Changing a minibinder against a UspA domain

The binder covered a patch of strand, helix and loop on a UspA domain-containing protein from the Closterium peracerosum-strigosum-littorale complex. The patch combined an exposed strand edge, a hydrophobic surface beside it and several basic residues around the rim. All structures and binding outcomes here were computed, and none was measured.

Target sequence: MTTEVAGRNIVVAVDESDQSFYALQWAFDHIIRKEVDKAILVTVETPITSNAEAFAIPEEDELHVEDDRKQESKSVADRAEAICKDNKVTSVTKIYQGEARGAICQACEENEASMLVIGSHGHGPVKRSFLGSVSDYCSKYARCPVVVIRPKS

Starting binder, 88 residues: SEERRERIIEAFARYAGSDPALRPLLRRYSPESIRLRLRLLVRDGVPMVRATLESDDPDEPIPFLIKTRPLAEVPEEDLRELAELADR

Folding the sequences together gives this model.
Amino acid sequence: MTTEVAGRNIVVAVDESDQSFYALQWAFDHIIRKEVDKAILVTVETPITSNAEAFAIPEEDELHVEDDRKQESKSVADRAEAICKDNKVTSVTKIYQGEARGAICQACEENEASMLVIGSHGHGPVKRSFLGSVSDYCSKYARCPVVVIRPKS
Amino acid sequence: SEERRERIIEAFARYAGSDPALRPLLRRYSPESIRLRLRLLVRDGVPMVRATLESDDPDEPIPFLIKTRPLAEVPEEDLRELAELADR
């Protein structure tokens, strides 16, 4: 008996870019099976306290920098969760700490991902982007296929 | 060229160990625009093969599909078929 009951964990990397959310929605429309698959929505937060420059920042400015980064991560997580609810897909949103390339590969391993979905820039010339560097890195180190989704121009 | 597309899809699916859900995605590539690229590279001293499936039509909303495996783990017959189908 072919069994579609074997749920697959599909990791989707999200950040503040519209491209990443386009990729998330595209995955729900074309890849993720609502009754079988689980979406693992991963975003990465880089801690400011690991930076020696933080000690040179005035305390008031330091608080604003930390608040901005926390607000951005929360906003990404909130938006990703809203999309999951709209698509009625079983999902988990996870915020990893550290450098994005390593954190996303770690998330794939920890969640036994069947595939990694990541957004890209449009159809025009490729811009320098952390999304591109993540896909390059993870294509070398992830044990699963990497699906790079490009928005229509 | 529908036949070529199906050969590419089947060869890539076998190479990637792909999930059945990927086959409908793979069939969204048109026969005229589908491209398979194959690259040899080294990861931590280990020879690797990277296969990339893409569309050269900018109007197609089709993802890049990328899978990298150790060269030693790819059956020689599968590697030969991929190389035959791949763009230079």

At the start, the binder's third strand paired with the target through backbone hydrogen bonds from Phe64 to target Val148 and from Ile66 to target Val146. Its second helix lay against target Trp26, His30, Ile31 and Met115.

The first variant combined L22D, L25E, D59G and L65N, and was predicted to bind much more weakly. In the second helix, Leu22 had rested on target Met115, and Leu25 on target Trp26 and Ile31. Leu65 in the third strand had covered target Val147, while loop residue Asp59 only grazed the target. No reliable pose emerged, plausibly because polar groups replaced leucines on a greasy surface.

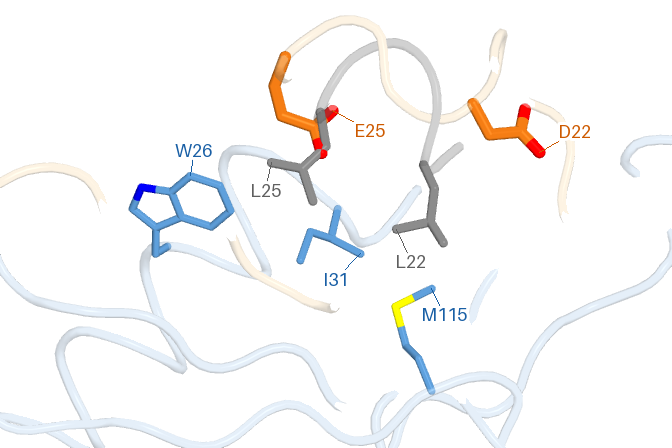
L25E and L22D overlaid on the earlier pose near target Trp26, Ile31 and Met115, with old side chains gray, new ones orange and target residues blue. Throughout, dashed lines are the polar contacts of just the one model drawn; the text follows the consensus of the predictions, so the two can differ.

I66P alone gave a far poorer predicted binder, with no dependable pose. Ile66 had leaned on target Ser139 and paired with the backbone of target Val146. Proline has no amide hydrogen to donate and fits strands badly, so it probably broke the pairing.

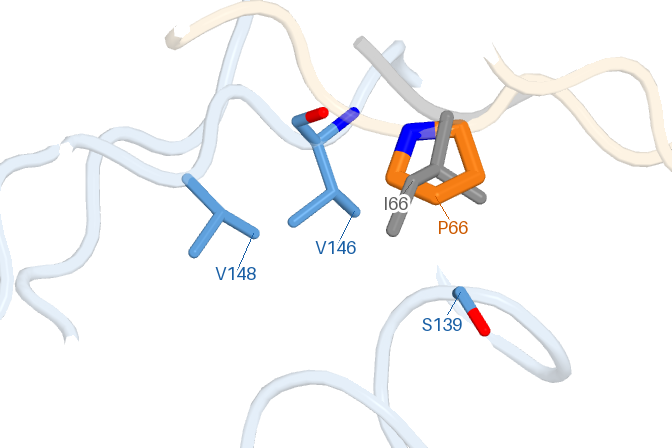
I66P overlaid on the earlier pose, with target Ser139, Val146 and Val148.

With D44F, F64W and L65D, predicted binding was again much weaker and the pose uncertain. Loop residue Asp44 had brushed target Tyr141, and Phe64 had lain against target Val148 and Arg150. Putting a charge at 65, over target Val147, may have been costly, though no change was isolated.

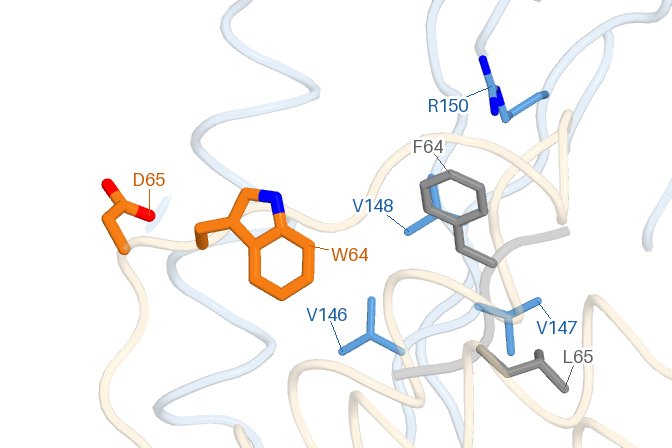
F64W and L65D overlaid on the earlier pose, with target Val146, Val147, Val148 and Arg150.

The loop change E60D was predicted to bind more tightly and became the best design so far. Glu60 had made no lasting contact, whereas the shorter Asp60 just reached target Arg150. Opposite charges may have helped, but the contacts hardly explain the gain, especially as Leu22 loosened from target Met115 and Phe64 from target Arg150.

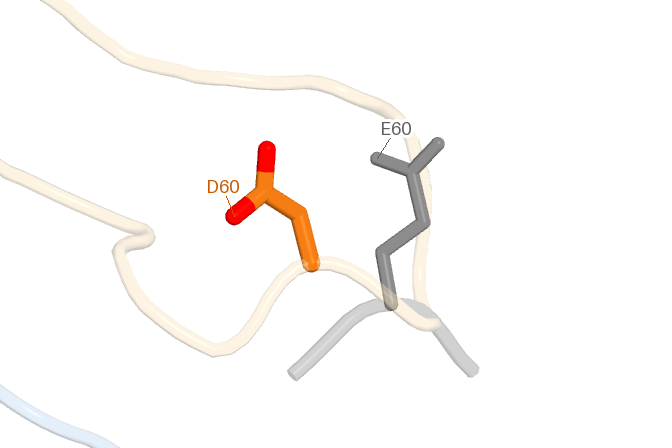
E60D, with no target residue near enough to be drawn.

Adding D44E, D59E and P61I to that design produced a much poorer predicted binder that could not be placed reliably. All were in loops. Asp44 had by now formed a hydrogen bond to target Tyr141, and Asp59 skimmed target Lys152. Pro61 had sat against target Trp26 and made a backbone hydrogen bond with target Arg150. A longer acid at 44 or a branched residue at 61 could have disturbed these fits.

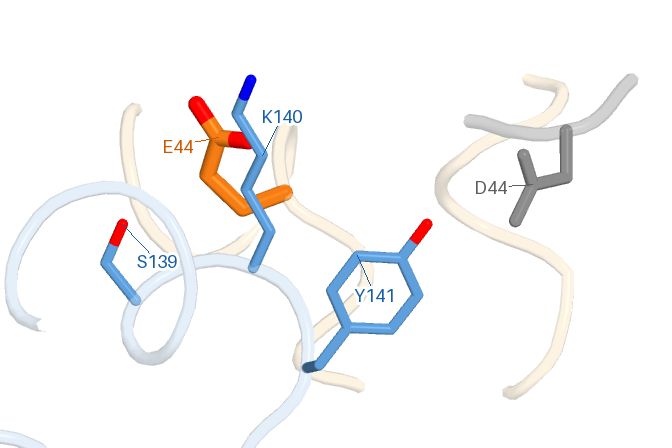
D44E overlaid on the earlier pose, with target Ser139, Lys140 and Tyr141.

A variant carrying A21S, L22D, R43I and L65E was predicted to bind far more weakly. Helix residue Ala21 had been in light contact with target Arg8, as had Leu22 and Leu65 with the hydrophobic patch. Arg43, in the first strand, had rested on target Tyr141, close to the like charge of target Lys140. Its pose was unresolved, and any relief of that repulsion may have been outweighed by acids facing nonpolar surface.

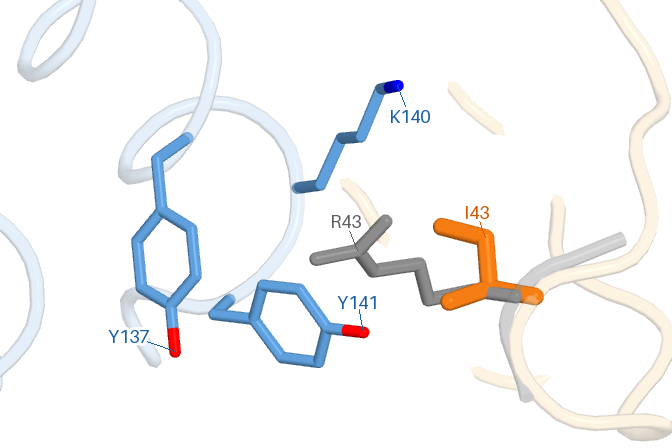
R43I overlaid on the earlier pose, with target Tyr137, Lys140 and Tyr141.

D19K, L25I, R28Y and P61A together also made a far poorer predicted binder, lacking a credible pose. Loop residue Asp19 had formed a salt bridge with target Arg8, which lysine would be expected to repel. The other changes altered residues around target Trp26, including helix residue Arg28, which also met target His30. The blame could not be divided.

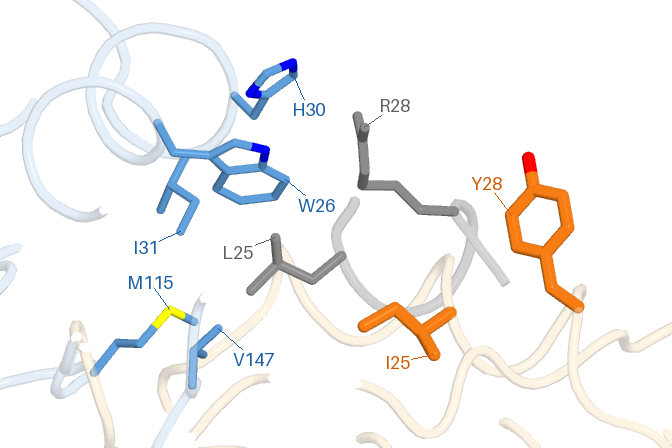
R28Y and L25I overlaid on the earlier pose, with target Trp26, His30, Ile31, Met115 and Val147.

Next came L22E, L25M, F64V and K67E, with much weaker predicted binding. Lys67, in the third strand, had hydrogen-bonded to the backbone of target Arg143, and a glutamate side chain cannot act as a donor there. Position 22 again placed an acid near target Met115. Either might have mattered, but there was no trustworthy pose to check.

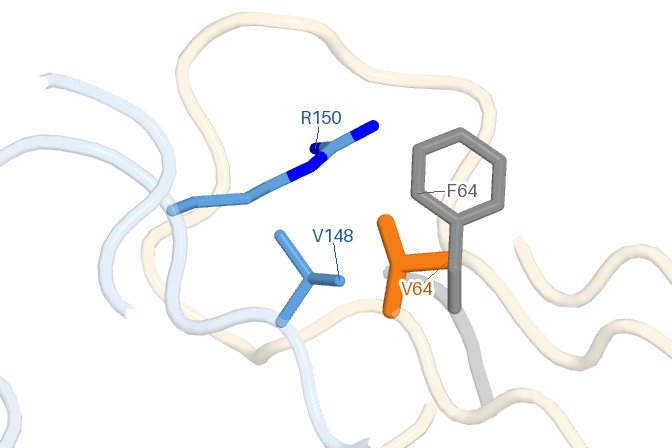
F64V, with target Val148 and Arg150.

Introducing tryptophans through P20W, L22W and L65W left the binder predicted to bind far more weakly, with its placement unclear. Helix residue Pro20 had no regular target contact, and both leucines had only grazed the region around target Pro145. Loose contact evidently need not mean room for a large, rigid ring.

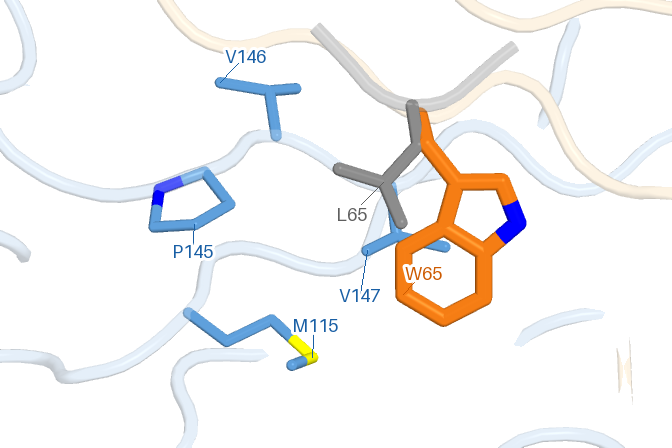
L65W, with target Met115, Pro145, Val146 and Val147.

On its own, P61L yielded a much poorer predicted binder and no convincing pose. Pro61 had fitted against target Trp26 while holding the backbone of target Arg150. Leucine is also hydrophobic, so its greater bulk or a shift in loop shape was the likelier problem.

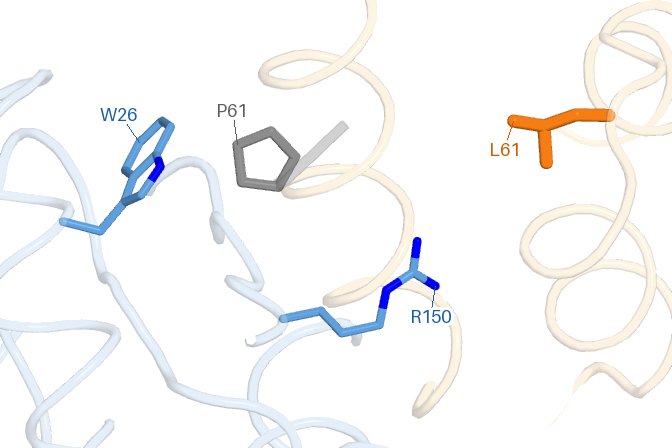
P61L overlaid on the earlier pose, with target Trp26 and Arg150.

The combination of A21S, D44E, P61K and F64L was likewise predicted to bind much more weakly. It lengthened the acid that had bonded to target Tyr141, replaced the ring over target Val148 and put a long, positive side chain near target Arg150. Without a settled pose, the cause remained open.

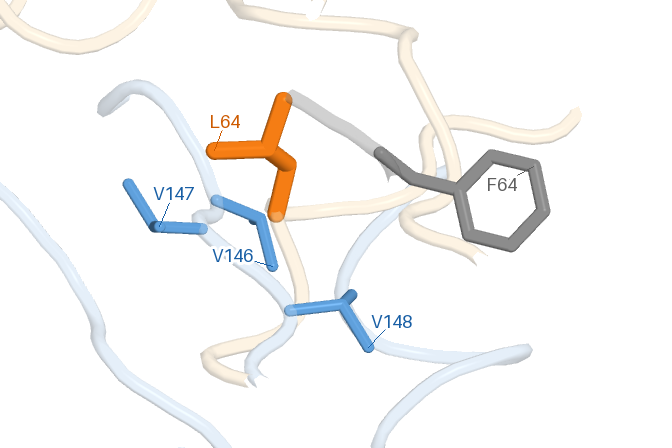
F64L overlaid on the earlier pose, with target Val146, Val147 and Val148.

After the single change D44L, predicted binding was far weaker and the pose was lost. A leucine side chain cannot reproduce the hydrogen bond from Asp44 to target Tyr141. Together with the phenylalanine and glutamate variants, this suggested that a short, polar residue suited the loop.

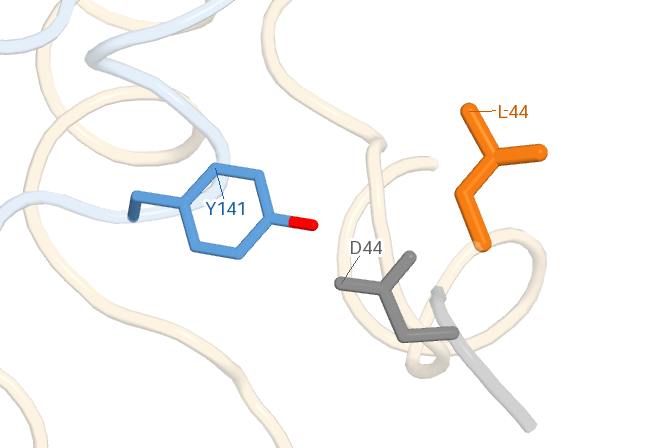
D44L overlaid on the earlier pose, with target Tyr141.

P58R, P61A and I66V gave a poorer predicted binder, though by a smaller margin. Loop position 58 traded a faint contact with target Arg150 for one with target Ser153. Ala61 met target Tyr22 and Trp26, hydrogen-bonding to the latter instead of Arg150. Val66 preserved the strand pairing with target Val146, but elsewhere binder Arg50 lost its hydrogen bond to target Ser139. These rearrangements may have accounted for the decline.

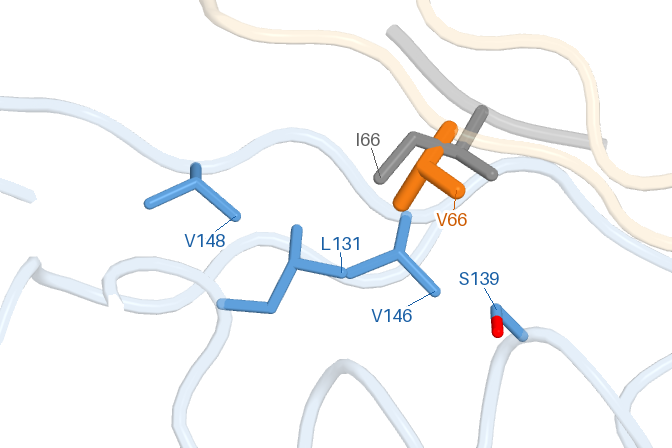
I66V, with target Leu131, Ser139, Val146 and Val148.

The variant with R50Q, F64E and L65M was predicted to bind much more tightly and became the best design so far. In the second strand, Arg50 had bonded to target Ser139 while sitting near the like-charged target Lys140; neutral Gln50 bonded to the Ser139 backbone without that repulsion. Glu64 kept the pairing with target Val148 and added a salt bridge to target Arg150. Flexible Met65 settled on target Val147, which Leu65 had only brushed. Binder Lys67 also gained contact with target Cys144, although binder Arg39 came close to target Lys140. Better charge matching and packing probably contributed, but no change could be credited alone.

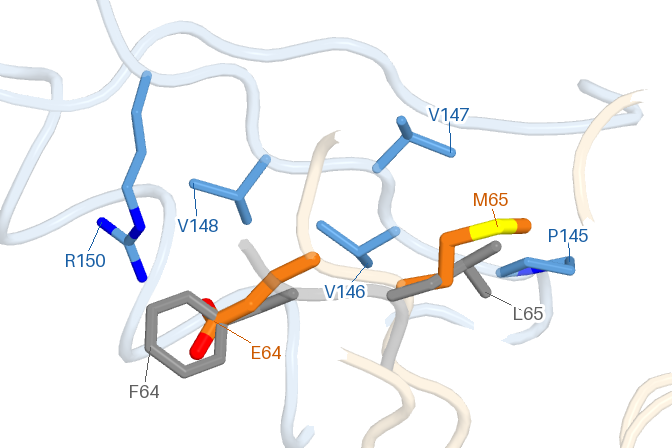
F64E and L65M, with target Pro145, Val146, Val147, Val148 and Arg150.

Built on that design, A13L, V42E, P61A and I62D made a better predicted binder and were kept. Position 13, in the first helix, stayed clear of the target. Glu42, in the first strand, came into light contact with target Lys140. Ala61 lay against target Lys152, as Pro61 now had, and loop position 62 gave up a faint contact with target Trp26. Elsewhere, Leu22 regained target Met115, Pro63 left target Ile149, and Arg39 no longer crowded target Lys140. Less repulsion may have helped, though the contacts explain the gain only partly.

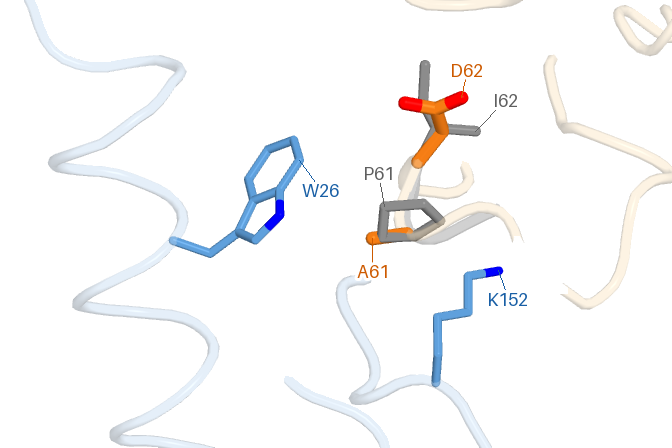
P61A and I62D, with target Trp26 and Lys152.

This was the best design overall, carrying A13L, V42E, R50Q, E60D, P61A, I62D, F64E and L65M. It was predicted to bind much more tightly than the starting binder, with a confidently modelled interface.

Final binder: SEERRERIIEAFLRYAGSDPALRPLLRRYSPESIRLRLRLLERDGVPMVQATLESDDPDDADPEMIKTRPLAEVPEEDLRELAELADR

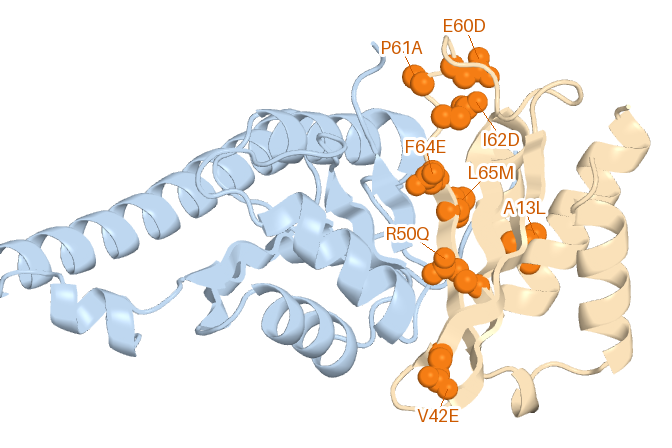
The final complex, with the target pale blue, the binder pale orange and side chains that differ from the start as orange spheres.

For this target, the predictions favor a binder strand that pairs through positions 64 and 66 with target Val148 and Val146, with Lys67 and Thr68 bonding to the backbone of target Arg143 and Ser139. They favor moderately sized nonpolar side chains over the hydrophobic patch: Leu22 at target Met115, Leu25 and Pro63 at target Trp26, and Met65 at target Val147. Near the basic rim they lean toward acidic or neutral polar residues, such as Asp60, Glu64, Glu42 and Gln50, with Asp44 kept for target Tyr141. Position 61 appears to need something compact, proline or alanine. The clearest things to avoid are proline at 66 and leucine at 44 or 61. Acids or tryptophan at 22 and 65 also look unfavorable, although they were tried only alongside other changes.